The target was an anti-sigma factor antagonist from Bacillota, with this sequence: MEIRVRQQKGMAILEVEGELDFSNVDQLQQEIQRRPEGVVEIDLQGLRFIDSSGAGMLLNQARHFFSKGRTLKIVNIPDLIREDLEVIGFFQVMEALKANPNA

The starting binder was a nanobody (VHH): EVQLVESGGGVVQPGGSLRLSCAASGFTISDYFMYWYRQAAGIERELIAYITPRGRIKYVDSVKGRFTISRDNSENTMYLQMNSLRAEDTGLYYCARDLGTLVLPGFDSDDYKHWGQGTLVTVSS

Co-folded model of the target and the binder:
């Protein structure tokens, strides 16, 4: 898994390439936790695989950002990754966090 | 009712082989991420391998090249072929299914699985 960081006007963009799974999820988590910006985008355009460890980590980080008045956005999800995230239940939980950030 | 029943465990010598089965009922096995875990005495459950609905397969490094996961959708059963067994492979082997929904704050991915009762594998000389 490769991670590239770009910064724009108080926003960070983390471009993720390869596979995000149980074996490397901590690498991306650490990069997200290093960001001080109010808005962080995770760009999945280059992602070829995700599992429940990757999805769960992104959800936990999004919830943590909401609790601090920050925003974690997941953008450019490839079609096959979107299908895997549907099976995992990622979008239902993400919508619940937006509707009830303290839930 | 969702049920997972593991079988095929036993006692083997180092270098031996076993084939584990995970018979599923109450759901279609090919619709979910399906997992094999193991637990040695006094240790937390350890991920071994999984297969996705699309047929993607992942193994932890300690079993790569020795273990093979597969499934038979007509039998609604998942398998784990274990070759070149070692003493450190001893433990209780579980299959698991994702719940398909992540709903709780403080999410831990292991809390979101249905588990079988396990089948015991003992590798000893």
């Amino acid at each position: 898994m490769e991670i590239r960081v770009r910064q724009q006007k108080g926003m960070a963009i983390l471009e993720v390439e390869g596979e995000l799974d149980f074996s490397n999820v901590d690498q991306l988590q650490q990069e997200i936790q290093r960001r001080p910006e109010g808005v962080v985008e995770i760009d999945l355009q280059g992602l070829r695989f995700i599992d429940s460890s990757g999805a769960g980590m992104l959800l936990n980080q999004a919830r943590h950002f909401f609790s601090k008045g920050r925003t974690l956005k997941i953008v450019n999800i490839p079609d096959l990754i979107r299908e895997d995230l549907e099976v995992i239940g990622f979008f239902q939980v993400m919508e619940a966090l937006k509707a009830n950030p303290n839930a | 009712e969702v049920q997972l029943v593991e079988s095929g465990g036993g006692v083997v010598q180092p270098g031996g082989s076993l084939r584990l089965s995970c018979a599923a009922s109450g759901f279609t096995i090919s619709d979910y991420f399906m997992y094999w875990y193991r637990q040695a005495a006094g240790i937390e459950r350890e991920l071994i391998a999984y297969i996705t609905p699309r047929g993607r397969i992942k193994y932890v490094d300690s079993v790569k090249g020795r273990f093979t996961i597969s499934r038979d959708n007509s039998e609604n059963t998942m398998y784990l072929q274990m070759n070149s067994l070692r003493a450190e492979d001893t433990g209780l082997y579980y299959c698991a299914r994702d719940l398909g929904t992540l709903v709780l704050p403080g999410f831990d991915s292991d809390d979101y699985k249905h588990w079988g009762q396990g089948t015991l594998v003992t590798v000893s000389s």

Residues are numbered sequentially along each chain, not by an antibody scheme. Every structure and effect described here was predicted, and none was measured.

The site combined hydrophobic patches with acidic side chains. Binder Y50, in CDR2, lay against target F22 and F49 and hydrogen-bonded to D51, while framework residues L47 and V60 also met F22. CDR2 supplied salt bridges too: R54 to target D84, R56 to E19, and K58 to E19 and D21. In CDR1, F33 rested on target D51, V87 and I88, and Y35 hydrogen-bonded to S52. CDR3 reached the target through L102 and F107. Each candidate was built from and compared with the best design so far, called the working design.

The first candidate, L102G in CDR3, was predicted to be neutral. Leucine had rested against target L59, I88 and V93, whereas glycine kept no lasting contact, and binder F107 also left target G56. These contacts apparently added little overall. The starting sequence remained the working design.

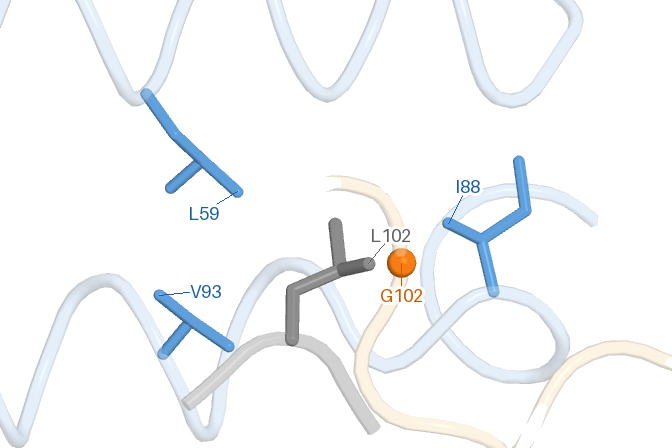
L102G beside target L59, I88 and V93, with the old side chain in gray, the new in orange and target residues in blue. Only one of the repeated predictions is pictured each time, with dashes for its possible hydrogen bonds; the text follows the consensus of the predictions, so the two can differ.

With G106Q, also in CDR3, computed binding went down. Glycine had grazed target N60 and R63; glutamine only brushed A103, and binder F107 again lost target G56. The loop may need glycine's backbone freedom here, and G106 stayed.

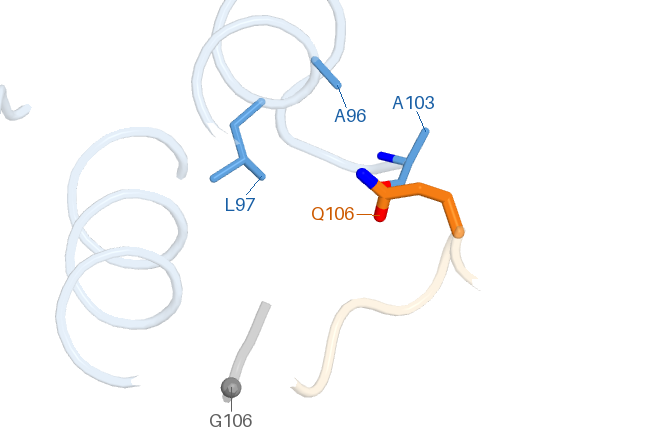
G106Q near target A96, L97 and A103, with the old binder laid onto the new pose.

R54I, in CDR2, made a poorer predicted binder and was dropped. Arginine had leaned on target L80 and paired with D84. Isoleucine lay against E83 and D84, with a backbone hydrogen bond to the latter, but could form no salt bridge. The binder shifted: its T52 and P53 gained contact with D84, while F33 lost target V87, and Y50 lost F22 and its hydrogen bond to D51. The new contacts seemingly did not make up for the old.

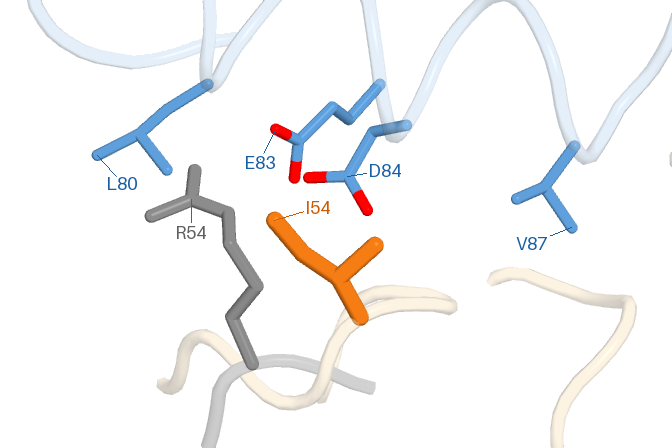
R54I among target L80, E83, D84 and V87.

The next candidate combined K58V in CDR2 with F107P in CDR3, and computed binding fell sharply. No reliable binding mode emerged. Valine could not reproduce lysine's salt bridges to target E19 and D21, and proline removed the ring that had met target G56, so either edit or both could have been responsible. Neither was kept.

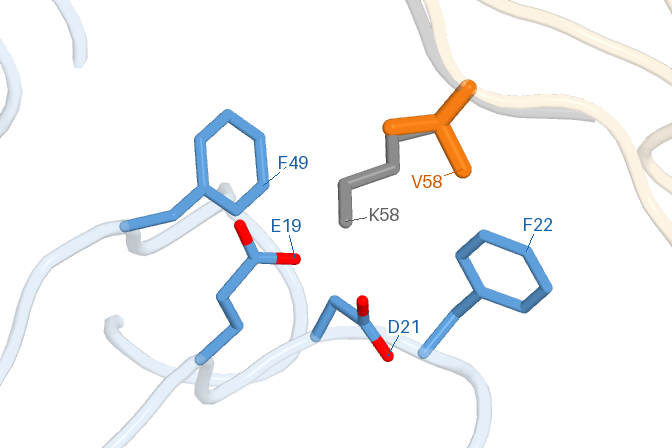
K58V laid onto the earlier design's pose, with target E19, D21, F22 and F49.

Together, F33Y in CDR1 and D98T in CDR3 were predicted to be strongly deleterious. F33 had sat against target D51, V87 and I88, and D98 had just reached S52. The variant could not be placed on the target with confidence, leaving no new contacts to explain the result, and the pair was discarded.

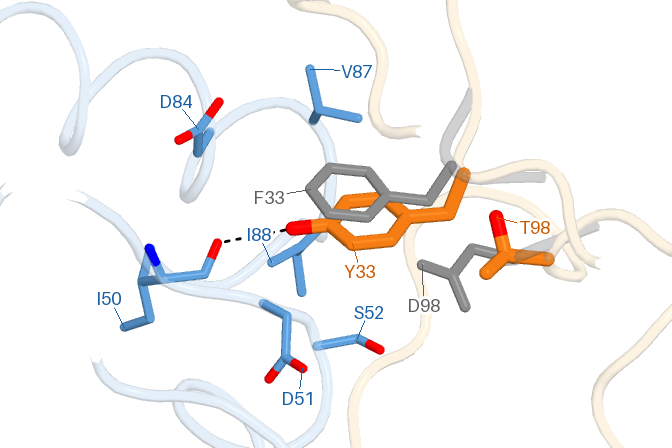
F33Y and D98T with target I50, D51, S52, D84, V87 and I88.

S109P, in CDR3, gave a better predicted binder. Neither residue held a consistent contact with the target, and binder F107 moved off target G56, so the contacts do not explain the gain. Proline restricts the backbone and may have steadied a useful loop shape. This candidate became the working design.

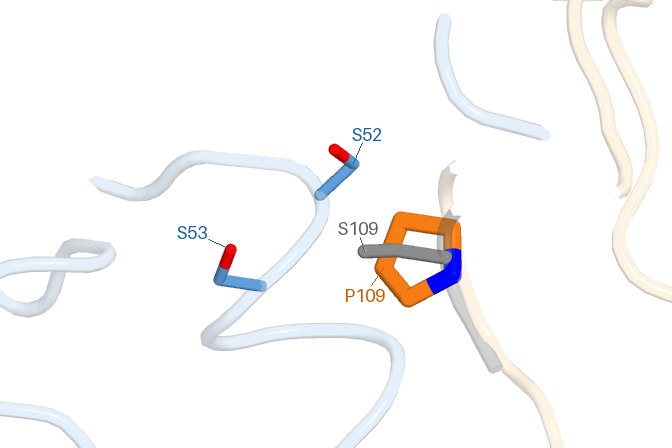
S109P with target S52 and S53.

Back in CDR2, R54G was expected to hurt badly. Glycine retained neither arginine's contact with target L80 nor its salt bridge to D84. In a shifted pose, binder R56 took over both partners but abandoned target E19, and F107 met target S52. One arginine apparently could not do the work of two, and R54 was retained.

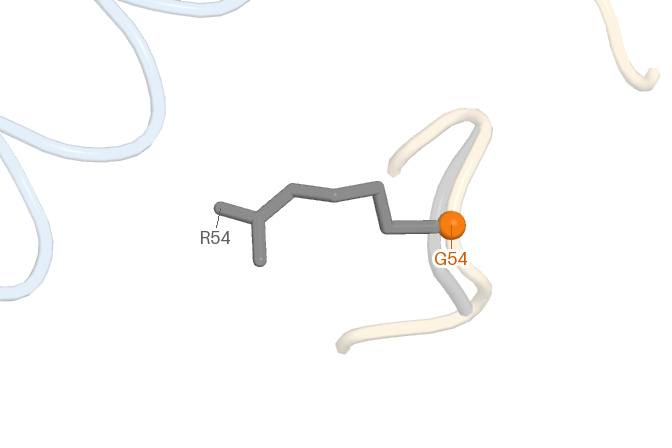
R54G, with the old binder overlaid on the new pose.

Computed binding held about level with L104I in CDR3. Leucine had only skimmed target R63, and its isomer found no regular partner, so little changed at the interface. The edit was not adopted.

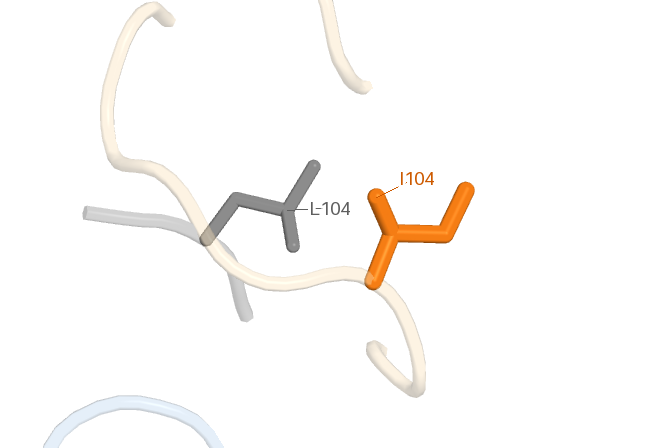
L104I, with the old binder superimposed on the new pose.

F107M, further along CDR3, produced a much poorer predicted binder and was set aside. In the working design, the phenylalanine now rested on target V93. Methionine made no lasting contact, and the binder changed position. A rigid aromatic ring may support this loop better than a flexible chain does.

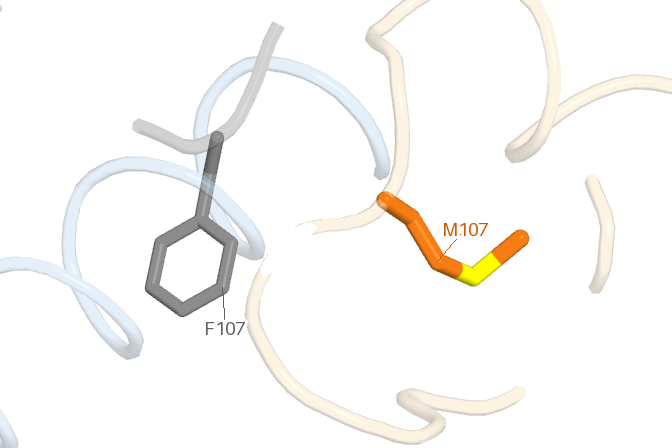
F107M, with the old binder laid onto the new pose.

When D98L and V103M were made together in CDR3, computed binding went up. Aspartate had by now only brushed target I88, whereas leucine settled against both I88 and S52. Position 103 had no stable target contact before or after. Replacing a charge with a nonpolar side chain beside I88 is a plausible cause, but neither edit was tested alone. Both joined S109P in the working design.

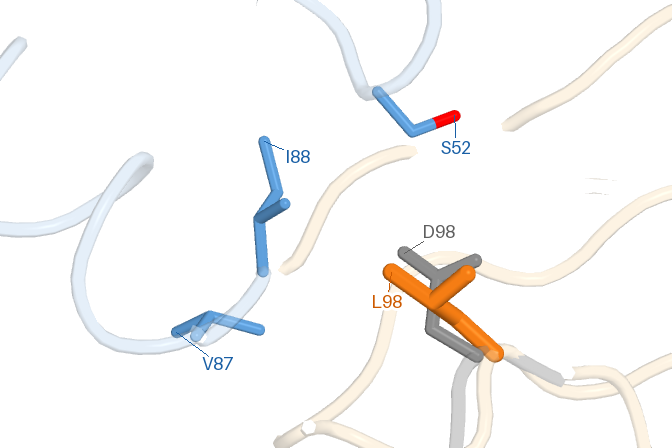
D98L beside target S52, V87 and I88.

F33Y, this time alone, was predicted to be deleterious. Tyrosine preserved the CDR1 contacts with target D51, V87 and I88 and added a hydrogen bond to the backbone of I50. Burying a hydroxyl means stripping away its water, which may have cost more than the bond returned. Phenylalanine stayed.

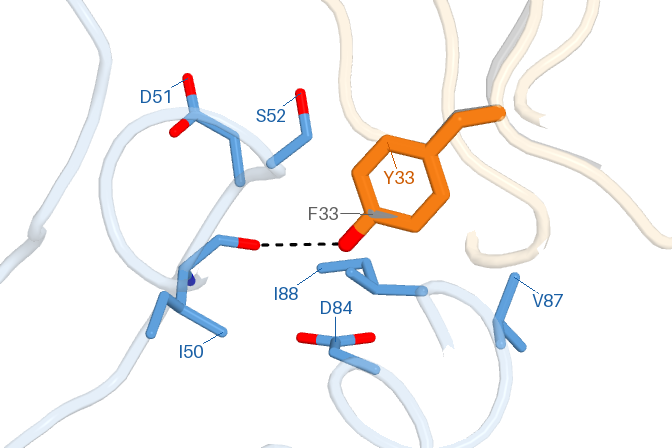
F33Y among target I50, D51, S52, D84, V87 and I88.

The CDR2 charge reversal R54D sent computed binding far down and was rejected. Arginine had paired with target D84; with aspartate, no dependable pose was found. Repulsion from target E83 and D84 is a reasonable inference, and the isoleucine and glycine results also fit a need for positive charge here.

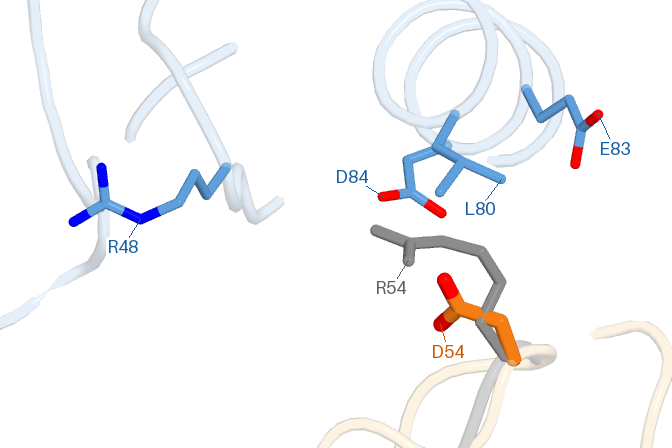
R54D laid onto the earlier design's pose, with target R48, L80, E83 and D84.

D31S, in CDR1, was expected neither to help nor to hurt. Aspartate and serine each made only glancing contact with target V87, suggesting that the charge mattered little. The working design was unchanged.

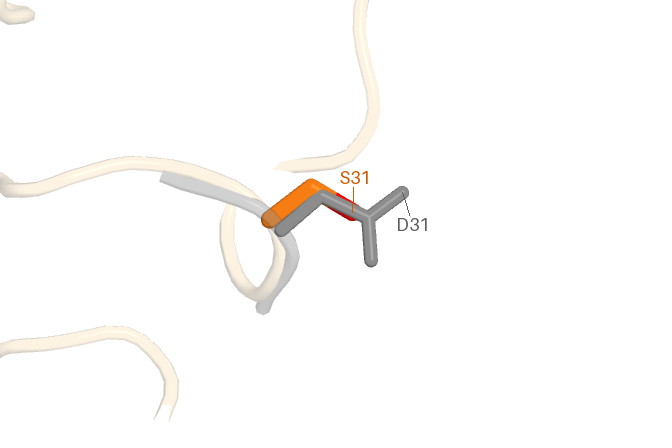
A close view of D31S.

L104P, in CDR3, was predicted to be beneficial and was carried forward. Neither residue engaged the target consistently. Binder F107 and P109 also lost contacts they had acquired with target L59 and S52, respectively, so the interface offers no clear explanation. Since isoleucine had made no difference here in an earlier design, proline's backbone constraint may have been what counted.

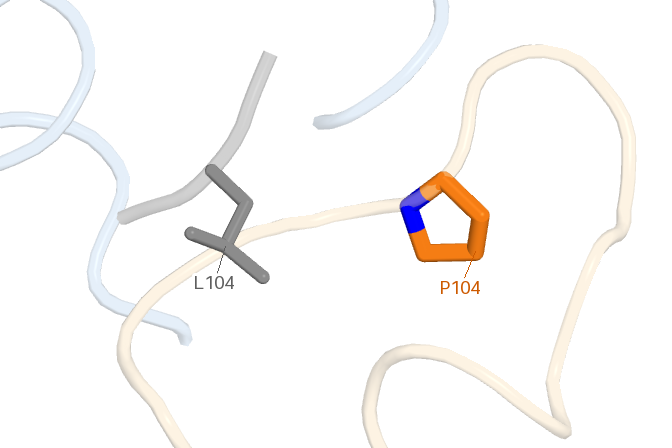
L104P, with the old binder overlaid on the new pose.

D31E left computed binding essentially where it was. The longer acid, like aspartate, only grazed target V87 from CDR1, and it was not taken up.

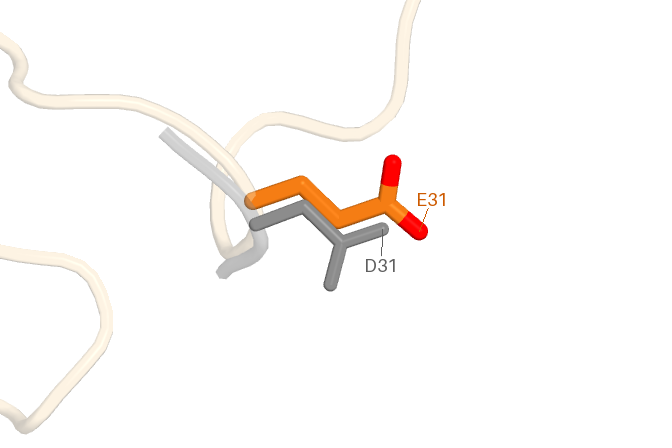
A close view of D31E.

T101P, in CDR3, yielded a poorer predicted binder and was not kept. Threonine had lightly touched target G89 and Q92; proline did the same and also brushed I88. So small a change in contacts does not account for the loss, but proline may have forced an unsuitable backbone shape here.

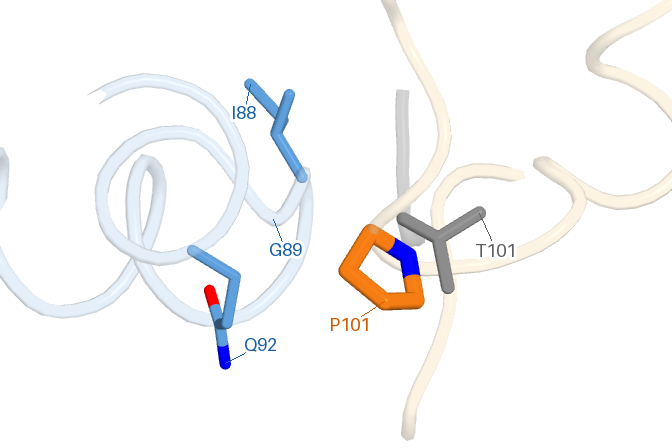
T101P near target I88, G89 and Q92.

The best design overall carried D98L, V103M, L104P and S109P. It was a far better predicted binder than the start, with a confidently modelled interface.

Its sequence was: EVQLVESGGGVVQPGGSLRLSCAASGFTISDYFMYWYRQAAGIERELIAYITPRGRIKYVDSVKGRFTISRDNSENTMYLQMNSLRAEDTGLYYCARLLGTLMPPGFDPDDYKHWGQGTLVTVSS

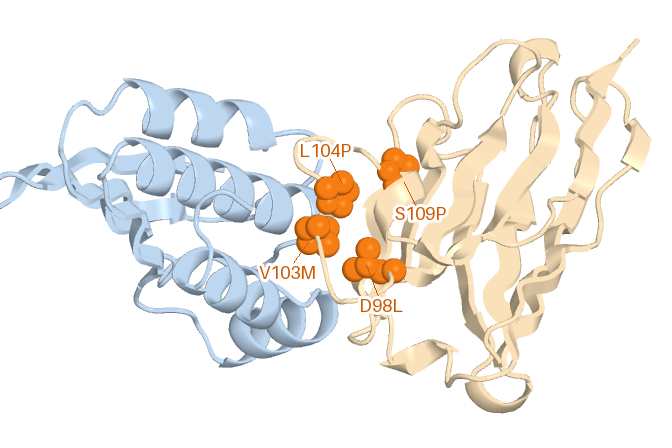
The whole final complex, with the target in pale blue, the binder in pale orange and the side chains that differ from the start as orange spheres.

For this target, the predictions favored a binder that meets acidic residues with positive charges and covers the neighboring hydrophobic surface. The clearest requirement was arginine at binder position 54, facing target D84, where hydrophobic, minimal and acidic replacements all lowered computed binding. Binder R56 and K58 paired with the acidic patch at target E19 and D21, although neither was changed alone.

Over target V87 and I88, the predictions preferred phenylalanine to tyrosine at binder position 33, and favored leucine at 98 when introduced with M103. Binder Y50, L47, V60 and T52 covered the aromatic patch of target F22 and F49, P53 met V87, and Y35 hydrogen-bonded to S52. These positions were never edited, so their roles rest on the modelled structure.

In CDR3, the predictions favored proline at 104 and 109, possibly for loop shape, while keeping T101, G106 and F107. Positions 31 and 102 tolerated the edits tried. The changes to avoid, by these predictions, were removing the positive charge at 54, adding a hydroxyl at 33, and assuming that proline suits every position in the loop.